The target is an RNA-binding protein from Hyphomicrobiales.

Target sequence: MARQRERTDPPEPASPARQRIDLFIWHARFLRSRSAAADLVRKGHVRVNALRVTQPGHSLKTGDVLTLALPGRTWIVRVEAFSERRGPAEAGLALYTRLDAAMDATSA

Starting nanobody, numbered sequentially along the chain: EVQLVESGGGVVQPGGSLRLSCVASRITFSRSVMAWYRQTPGNQRDWLATINPSGSGAYADSVKGRFTVSRDNAKNTVYLQMNSLRPEDTALYYCRDLFSDYWGQGTLVTVSS

Co-folded model of the target and the binder:
Amino acid sequence: MARQRERTDPPEPASPARQRIDLFIWHARFLRSRSAAADLVRKGHVRVNALRVTQPGHSLKTGDVLTLALPGRTWIVRVEAFSERRGPAEAGLALYTRLDAAMDATSA
Amino acid sequence: EVQLVESGGGVVQPGGSLRLSCVASRITFSRSVMAWYRQTPGNQRDWLATINPSGSGAYADSVKGRFTVSRDNAKNTVYLQMNSLRPEDTALYYCRDLFSDYWGQGTLVTVSS
């Protein structure tokens, strides 16, 4: 096993079972690029089921609860599904359920 | 070219239910991300729901708990089940393929006594 299977746009299997955490963060549109999503993970700003995760290739499953410490706000979401590619905002919304609803409406 | 045809609209009493259908052609439907919108005269189209290829859905707050989006990939069809309908749900309802930016012609839902 001499090298990583890392690619800029790897073909994701059409399987709803698992997805890399950096891909999920990017596909769900929490960040504008996959590299920014990977950096968020490496910097320790992401928890999965309350445990800090620093590997961008960490494999998520549906039902996992993510805590994302993004600039300006923290999101708590449950993973609902995975997509093969990043789409428009409305597509990203179908990938997760927001568990911390108090954070979006009352801060305005 | 992609074609999306909505159907199932009609007149229904408040509190009633209605199921809309959207049949898609000339797309790889099993991989599509489909969404429902509605529009009242003089207003922008409002997003209501999205369904991804795995069947997981997301909903606008105004319809959460009352509307359910689903799909049947064998029939190239996406559905919107609308329950507990209210007069403010009266609108022209559209389906949309989010990755190809195609819209249907719409189906009219009227909620009135």

All structures and effects on binding described here were computed, not measured.

The first design changed the binder's Ser56 to Arg in CDR2 and Leu98 to Ile in CDR3, and its predicted affinity fell. Ser56 had rested against the target's Glu80, and Leu98 against the helical Glu90 and Ala91. Arginine might have paired with Glu80, but the model could not place this binder reliably, and neither mutation could be blamed alone. The starting design remained the parent.

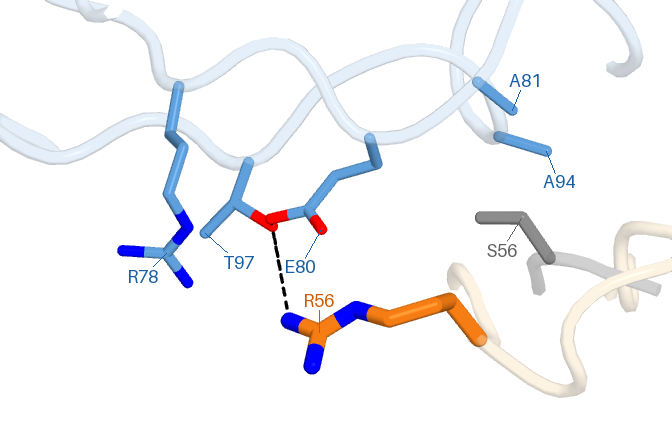
Ser56 to Arg near the target's Glu80, Ala94 and Thr97, with the old side chain gray, the new one orange and target residues blue. Throughout, dashed lines are the polar contacts of just the one model drawn; the description keeps to bonds found in a majority of the models.

The binder's Ser56 was next changed to His, and the predicted outcome was an improvement. Histidine kept the contact with the target's Glu80, reached Ala94 and Thr97, and hydrogen-bonded to Thr97 and the Tyr96 backbone. A ring that both packs and forms hydrogen bonds probably suited this partly polar surface. The binder's Arg31 also gained contact with the target's Glu12. This design became the parent.

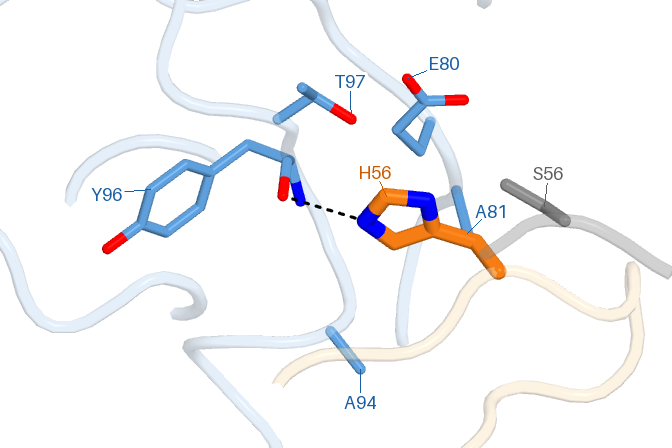
Ser56 to His, with the target's Glu80, Ala94, Tyr96 and Thr97.

A binder carrying Arg31 to Tyr in CDR1 and Tyr102 to Phe in CDR3 was predicted to underperform the parent. Arg31 had lain against the target's Glu12 and Ala14, hydrogen-bonded to the Pro13 backbone and formed a salt bridge with Glu84. Tyrosine held none of these contacts. Binder position 102 made no lasting contact in either form, so the loss of arginine was the likelier cause. Both mutations were dropped.

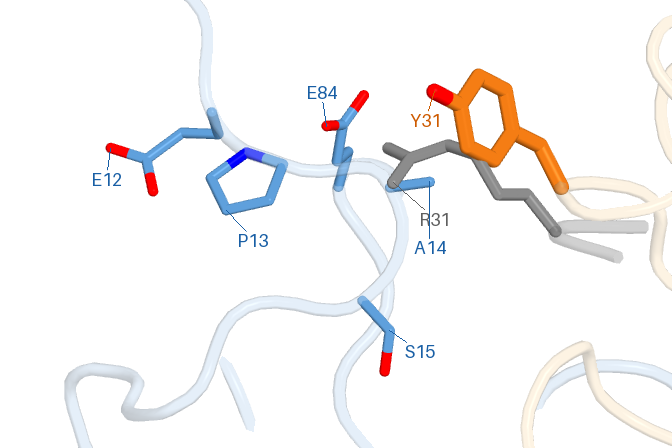
Arg31 to Tyr, with the target's Glu12, Pro13, Ala14 and Glu84.

The Arg31 to Pro variant showed poorer predicted binding. Proline touched only the target's Ala14, and the binder's Leu98 lost contact with Pro88. Like tyrosine, proline lacks a positive charge, which suggested that this acidic neighborhood favored a long, basic side chain. Arg31 was retained.

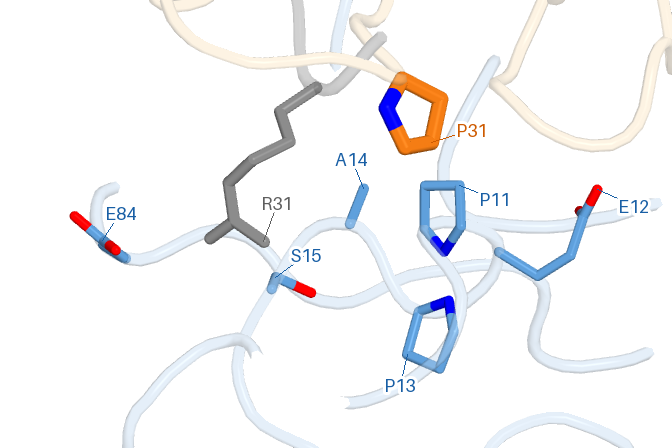
Arg31 to Pro, with the target's Glu12, Pro13, Ala14 and Glu84.

The Ser54 to Leu variant, altered in CDR2, showed improved binding in the model. Serine had only grazed the target's Glu80, whereas leucine packed against Ser15 and Ala81, plausibly bridging these loop segments with nonpolar surface. The binder's Asn52 also gained contact with Ala81, although its Tyr37 stopped packing against the target's Glu90. Leu54 was carried forward.

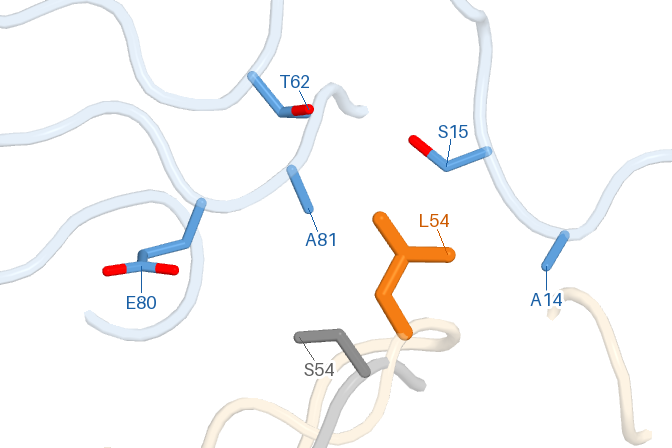
Ser54 to Leu, with the target's Ser15, Glu80 and Ala81.

The binder was altered by Thr50 to Arg in CDR2, and its predicted grip loosened greatly. Threonine had sat against the target's helix at Glu90 and Ala94, hydrogen-bonding to the Glu90 backbone. With arginine, no dependable binding arrangement emerged. The site was probably too confined for so long a side chain, despite the opposite charge nearby. Thr50 stayed.

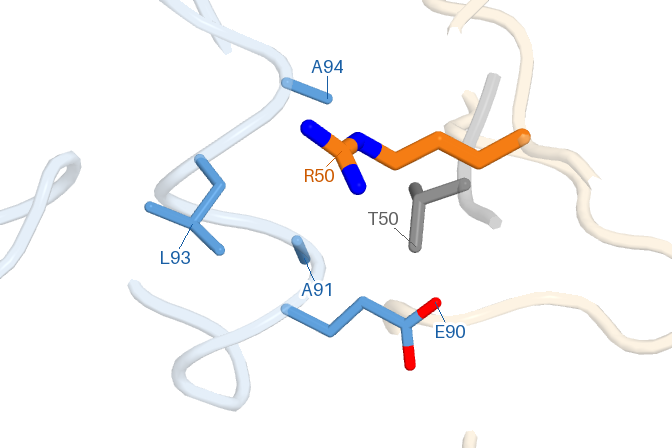
Thr50 to Arg, with the target's Glu90, Ala91, Leu93 and Ala94.

With Pro53 changed to Asp in CDR2, the binder's predicted affinity fell. Proline had packed against the target's Ala14, while aspartate found no stable partner. A carboxylate is a poor match for an alanine methyl group, and the loop may also have missed proline's rigidity. The parent was kept.

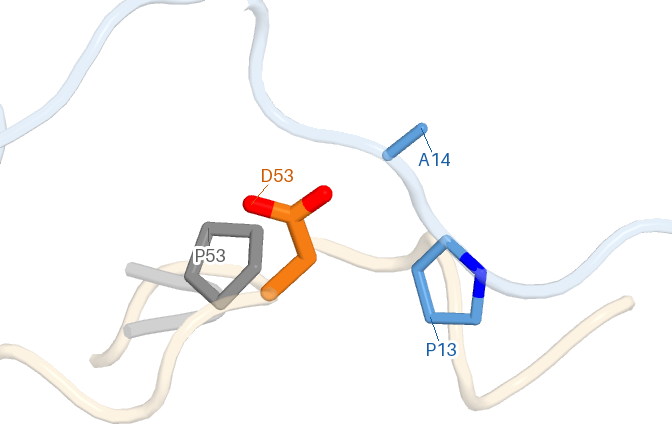
Pro53 to Asp, with the target's Pro13 and Ala14.

Changing the binder's Leu54 to Ile and Leu98 to Asp brought a steep predicted decline. The leucines had covered the target's Ser15 and Ala81, and Pro88, Glu90 and Ala91, respectively. The binder now docked differently: Asp98 hydrogen-bonded with the target's Arg47 and Thr67, and Ile54 merely brushed target residues 99 to 101. A negative charge beside Glu90 may have disfavored the original arrangement, though the mutations were not separated. Neither was kept.

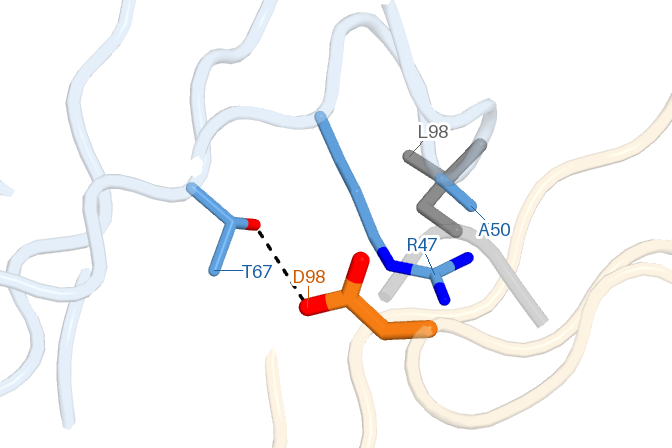
Leu98 to Asp, with the old binder laid onto the new pose near the target's Arg47, Ala50 and Thr67.

A binder carrying Ser30 to Ala and Val33 to Met, both in CDR1, was predicted to outperform the parent. Position 30 only skimmed the target's Ala14 in either form. Methionine kept valine's contact with Ala91 and extended to Leu95, so fuller hydrophobic coverage of the helix was a plausible, though unisolated, cause. The binder's Asn52 gained packing with the target's Ala94, and Phe99 with Ser83, while His56 lost its bond to the Tyr96 backbone. Both mutations entered the parent.

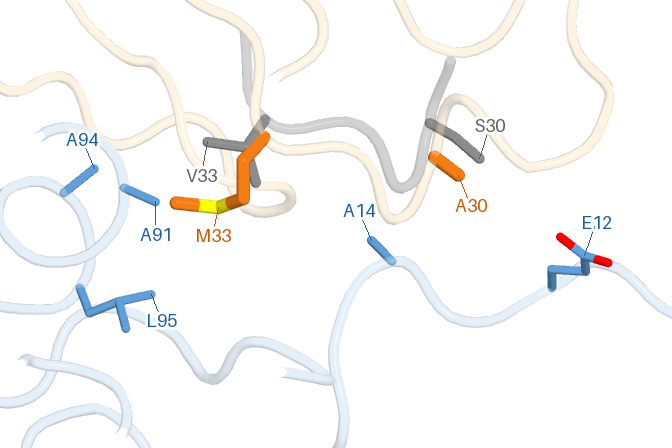
Val33 to Met and Ser30 to Ala, with the target's Ala14, Ala91 and Leu95.

The reversion of the binder's Leu54 to Ser gave poorer predicted binding. Packing against the target's Ser15 and Ala81 gave way to glancing contact with Glu80 and Ala81. This supported the inference that serine was too short to bridge the gap, and Leu54 was retained.

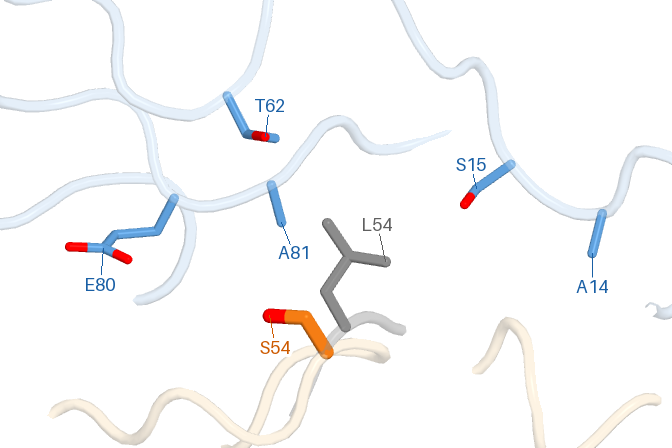
Leu54 to Ser, with the target's Ser15, Glu80 and Ala81.

The Asn52 to Tyr variant, altered in CDR2, showed greatly reduced binding in the model. Asparagine had fitted against the target's Ala81 and Ala94 and hydrogen-bonded to the Ala94 backbone. With tyrosine, the binder's position became uncertain. The ring probably could neither fit this space nor reproduce that bond, and Asn52 stayed.

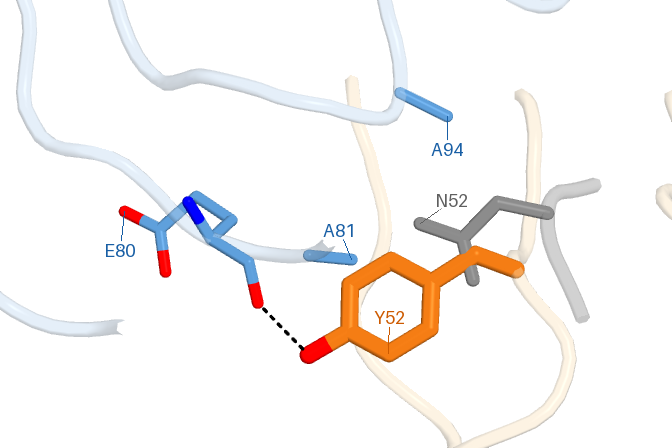
Asn52 to Tyr, with the target's Glu80, Ala81 and Ala94.

The binder was altered by His56 to Gly and Phe99 to Leu, and its predicted grip tightened. Glycine gave up histidine's contacts with the target's Glu80, Ala94 and Thr97. In CDR3, phenylalanine had lain across the target's Ser83, Arg85 and Gly87; leucine packed against Arg85 alone but added a hydrogen bond to it through its own backbone. The binder's Pro53 shifted from the target's Ala14 to Ser15, which Leu54 no longer touched. The new bond may have helped, but the contacts did not fully explain the gain, and neither mutation could take sole credit. Histidine's contacts were evidently dispensable in this combination, which became the parent.

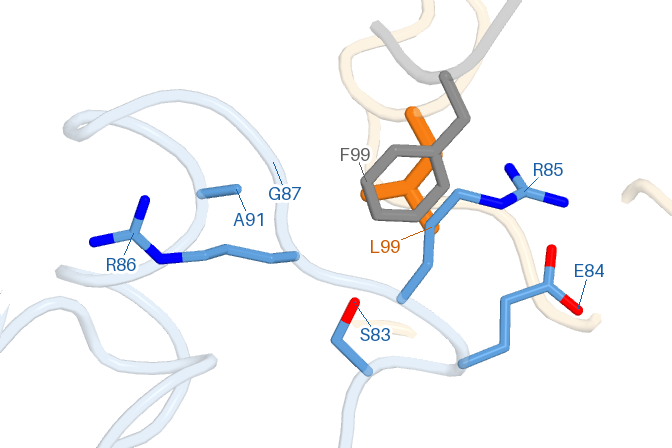
Phe99 to Leu, with the target's Ser83, Arg85 and Gly87.

With Phe29 changed to Tyr in CDR1 and Leu54 to Tyr, the binder's predicted affinity fell. The Phe29 backbone had hydrogen-bonded to the target's Glu12, which Tyr29 scarcely reached. Tyr54 kept leucine's contact with the target's Ala81 and added Ser15, Thr62 and a hydrogen bond to the Pro16 backbone. Either the loss at position 29 outweighed these additions or the larger ring carried a cost that the contacts did not reveal. Both mutations were discarded.

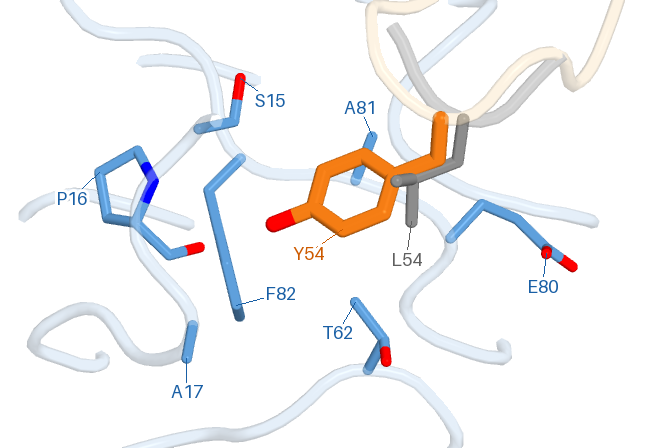
Leu54 to Tyr, with the target's Ser15, Pro16, Thr62 and Ala81.

The binder's Phe29 was changed to Asn and its Asn52 to Tyr, and the predicted outcome was a large decline. No reliable complex emerged to preserve their hydrogen bonds with the target's Glu12 and Ala94. Tyr52 alone had already had this effect, so little could be learned about Asn29. The parent was unchanged.

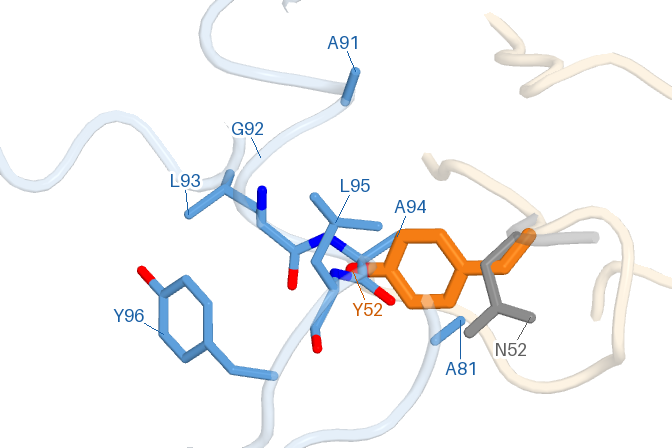
Asn52 to Tyr, with the variant laid onto the earlier design's pose near the target's Ala81, Ala94 and Leu95.

A binder carrying Asn52 to Ile was predicted to fall far short of the parent. Isoleucine packed against the target's Glu80, Ala81 and Ala94 but could not make asparagine's hydrogen bond to the Ala94 backbone. The binder's Thr50, Leu54 and Ala58 lost packing against Glu90, Ala81 and Leu93, respectively, although its Pro53 regained Ala14. Together with the tyrosine results, this suggested that a compact polar residue at position 52 helped seat the whole of CDR2. Asn52 was retained.

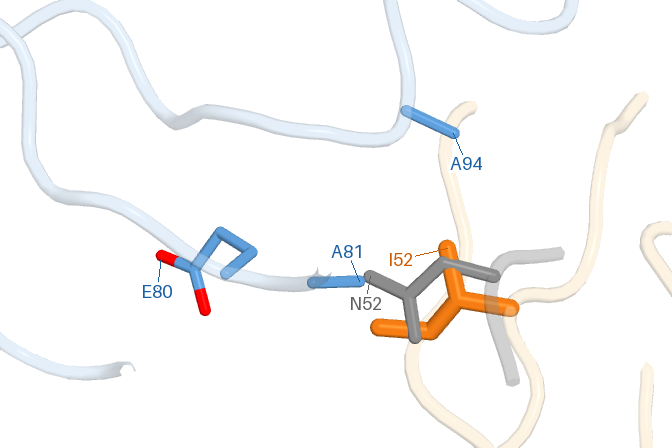
Asn52 to Ile, with the target's Glu80, Ala81 and Ala94.

The binder's Ala30 to Ser reversion left predicted binding about the same. Alanine had packed against the target's Glu12 and bonded to it through its backbone. Serine also packed and bonded there, and added a hydrogen bond to the Pro13 backbone, perhaps gaining little because water competes for such bonds. The result hinted that Met33 had driven the earlier joint improvement. The parent kept Ala30.

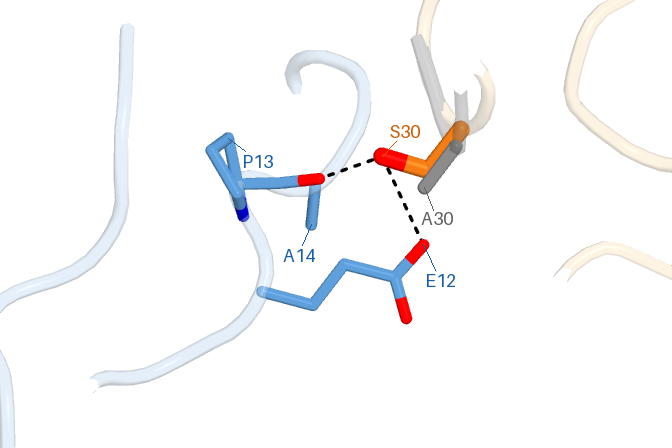
Ala30 to Ser, with the target's Glu12, Pro13 and Ala14.

The best design overall was the twelfth, which differed from the start by Ser30 to Ala, Val33 to Met, Ser54 to Leu, Ser56 to Gly and Phe99 to Leu. It was predicted to bind far better than the starting nanobody, with a confidently modelled interface.

Its sequence was: EVQLVESGGGVVQPGGSLRLSCVASRITFARSMMAWYRQTPGNQRDWLATINPLGGGAYADSVKGRFTVSRDNAKNTVYLQMNSLRPEDTALYYCRDLLSDYWGQGTLVTVSS

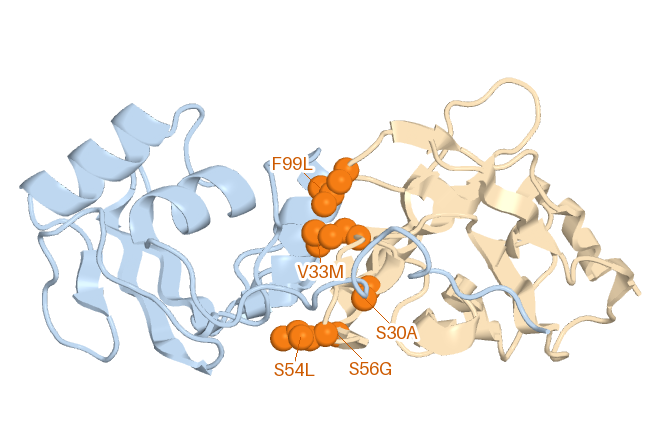
The final complex, with the target pale blue, the binder pale orange and the side chains that differ from the start as orange spheres.

The predictions favored a binder that covered the target's helix from Glu90 to Leu95 with nonpolar side chains and a few well-placed hydrogen bonds. The binder's Met33, Ala58, Leu98 and framework Trp47 supplied packing, and framework Tyr37 bonded to Glu90, though Tyr37, Trp47 and Ala58 were never varied. Position 50 favored threonine and position 52 asparagine, both compact residues able to bond to the helix backbone. Against the target's loops, the preferred binder residues were arginine at 31 to pair with Glu84, proline at 53 and a medium-sized hydrophobe, leucine, at 54. Leu99, lying against the target's Arg85, was favored in combination with Gly56, while position 30 accepted alanine or serine.

The predictions argued most strongly against Arg at binder position 50 and Tyr or Ile at 52, and also against Asp at 53 or losing the arginine at 31. Asp98 and replacements for Phe29 were suspect, though seen only alongside other mutations. Extra contacts alone did not reliably improve predicted binding.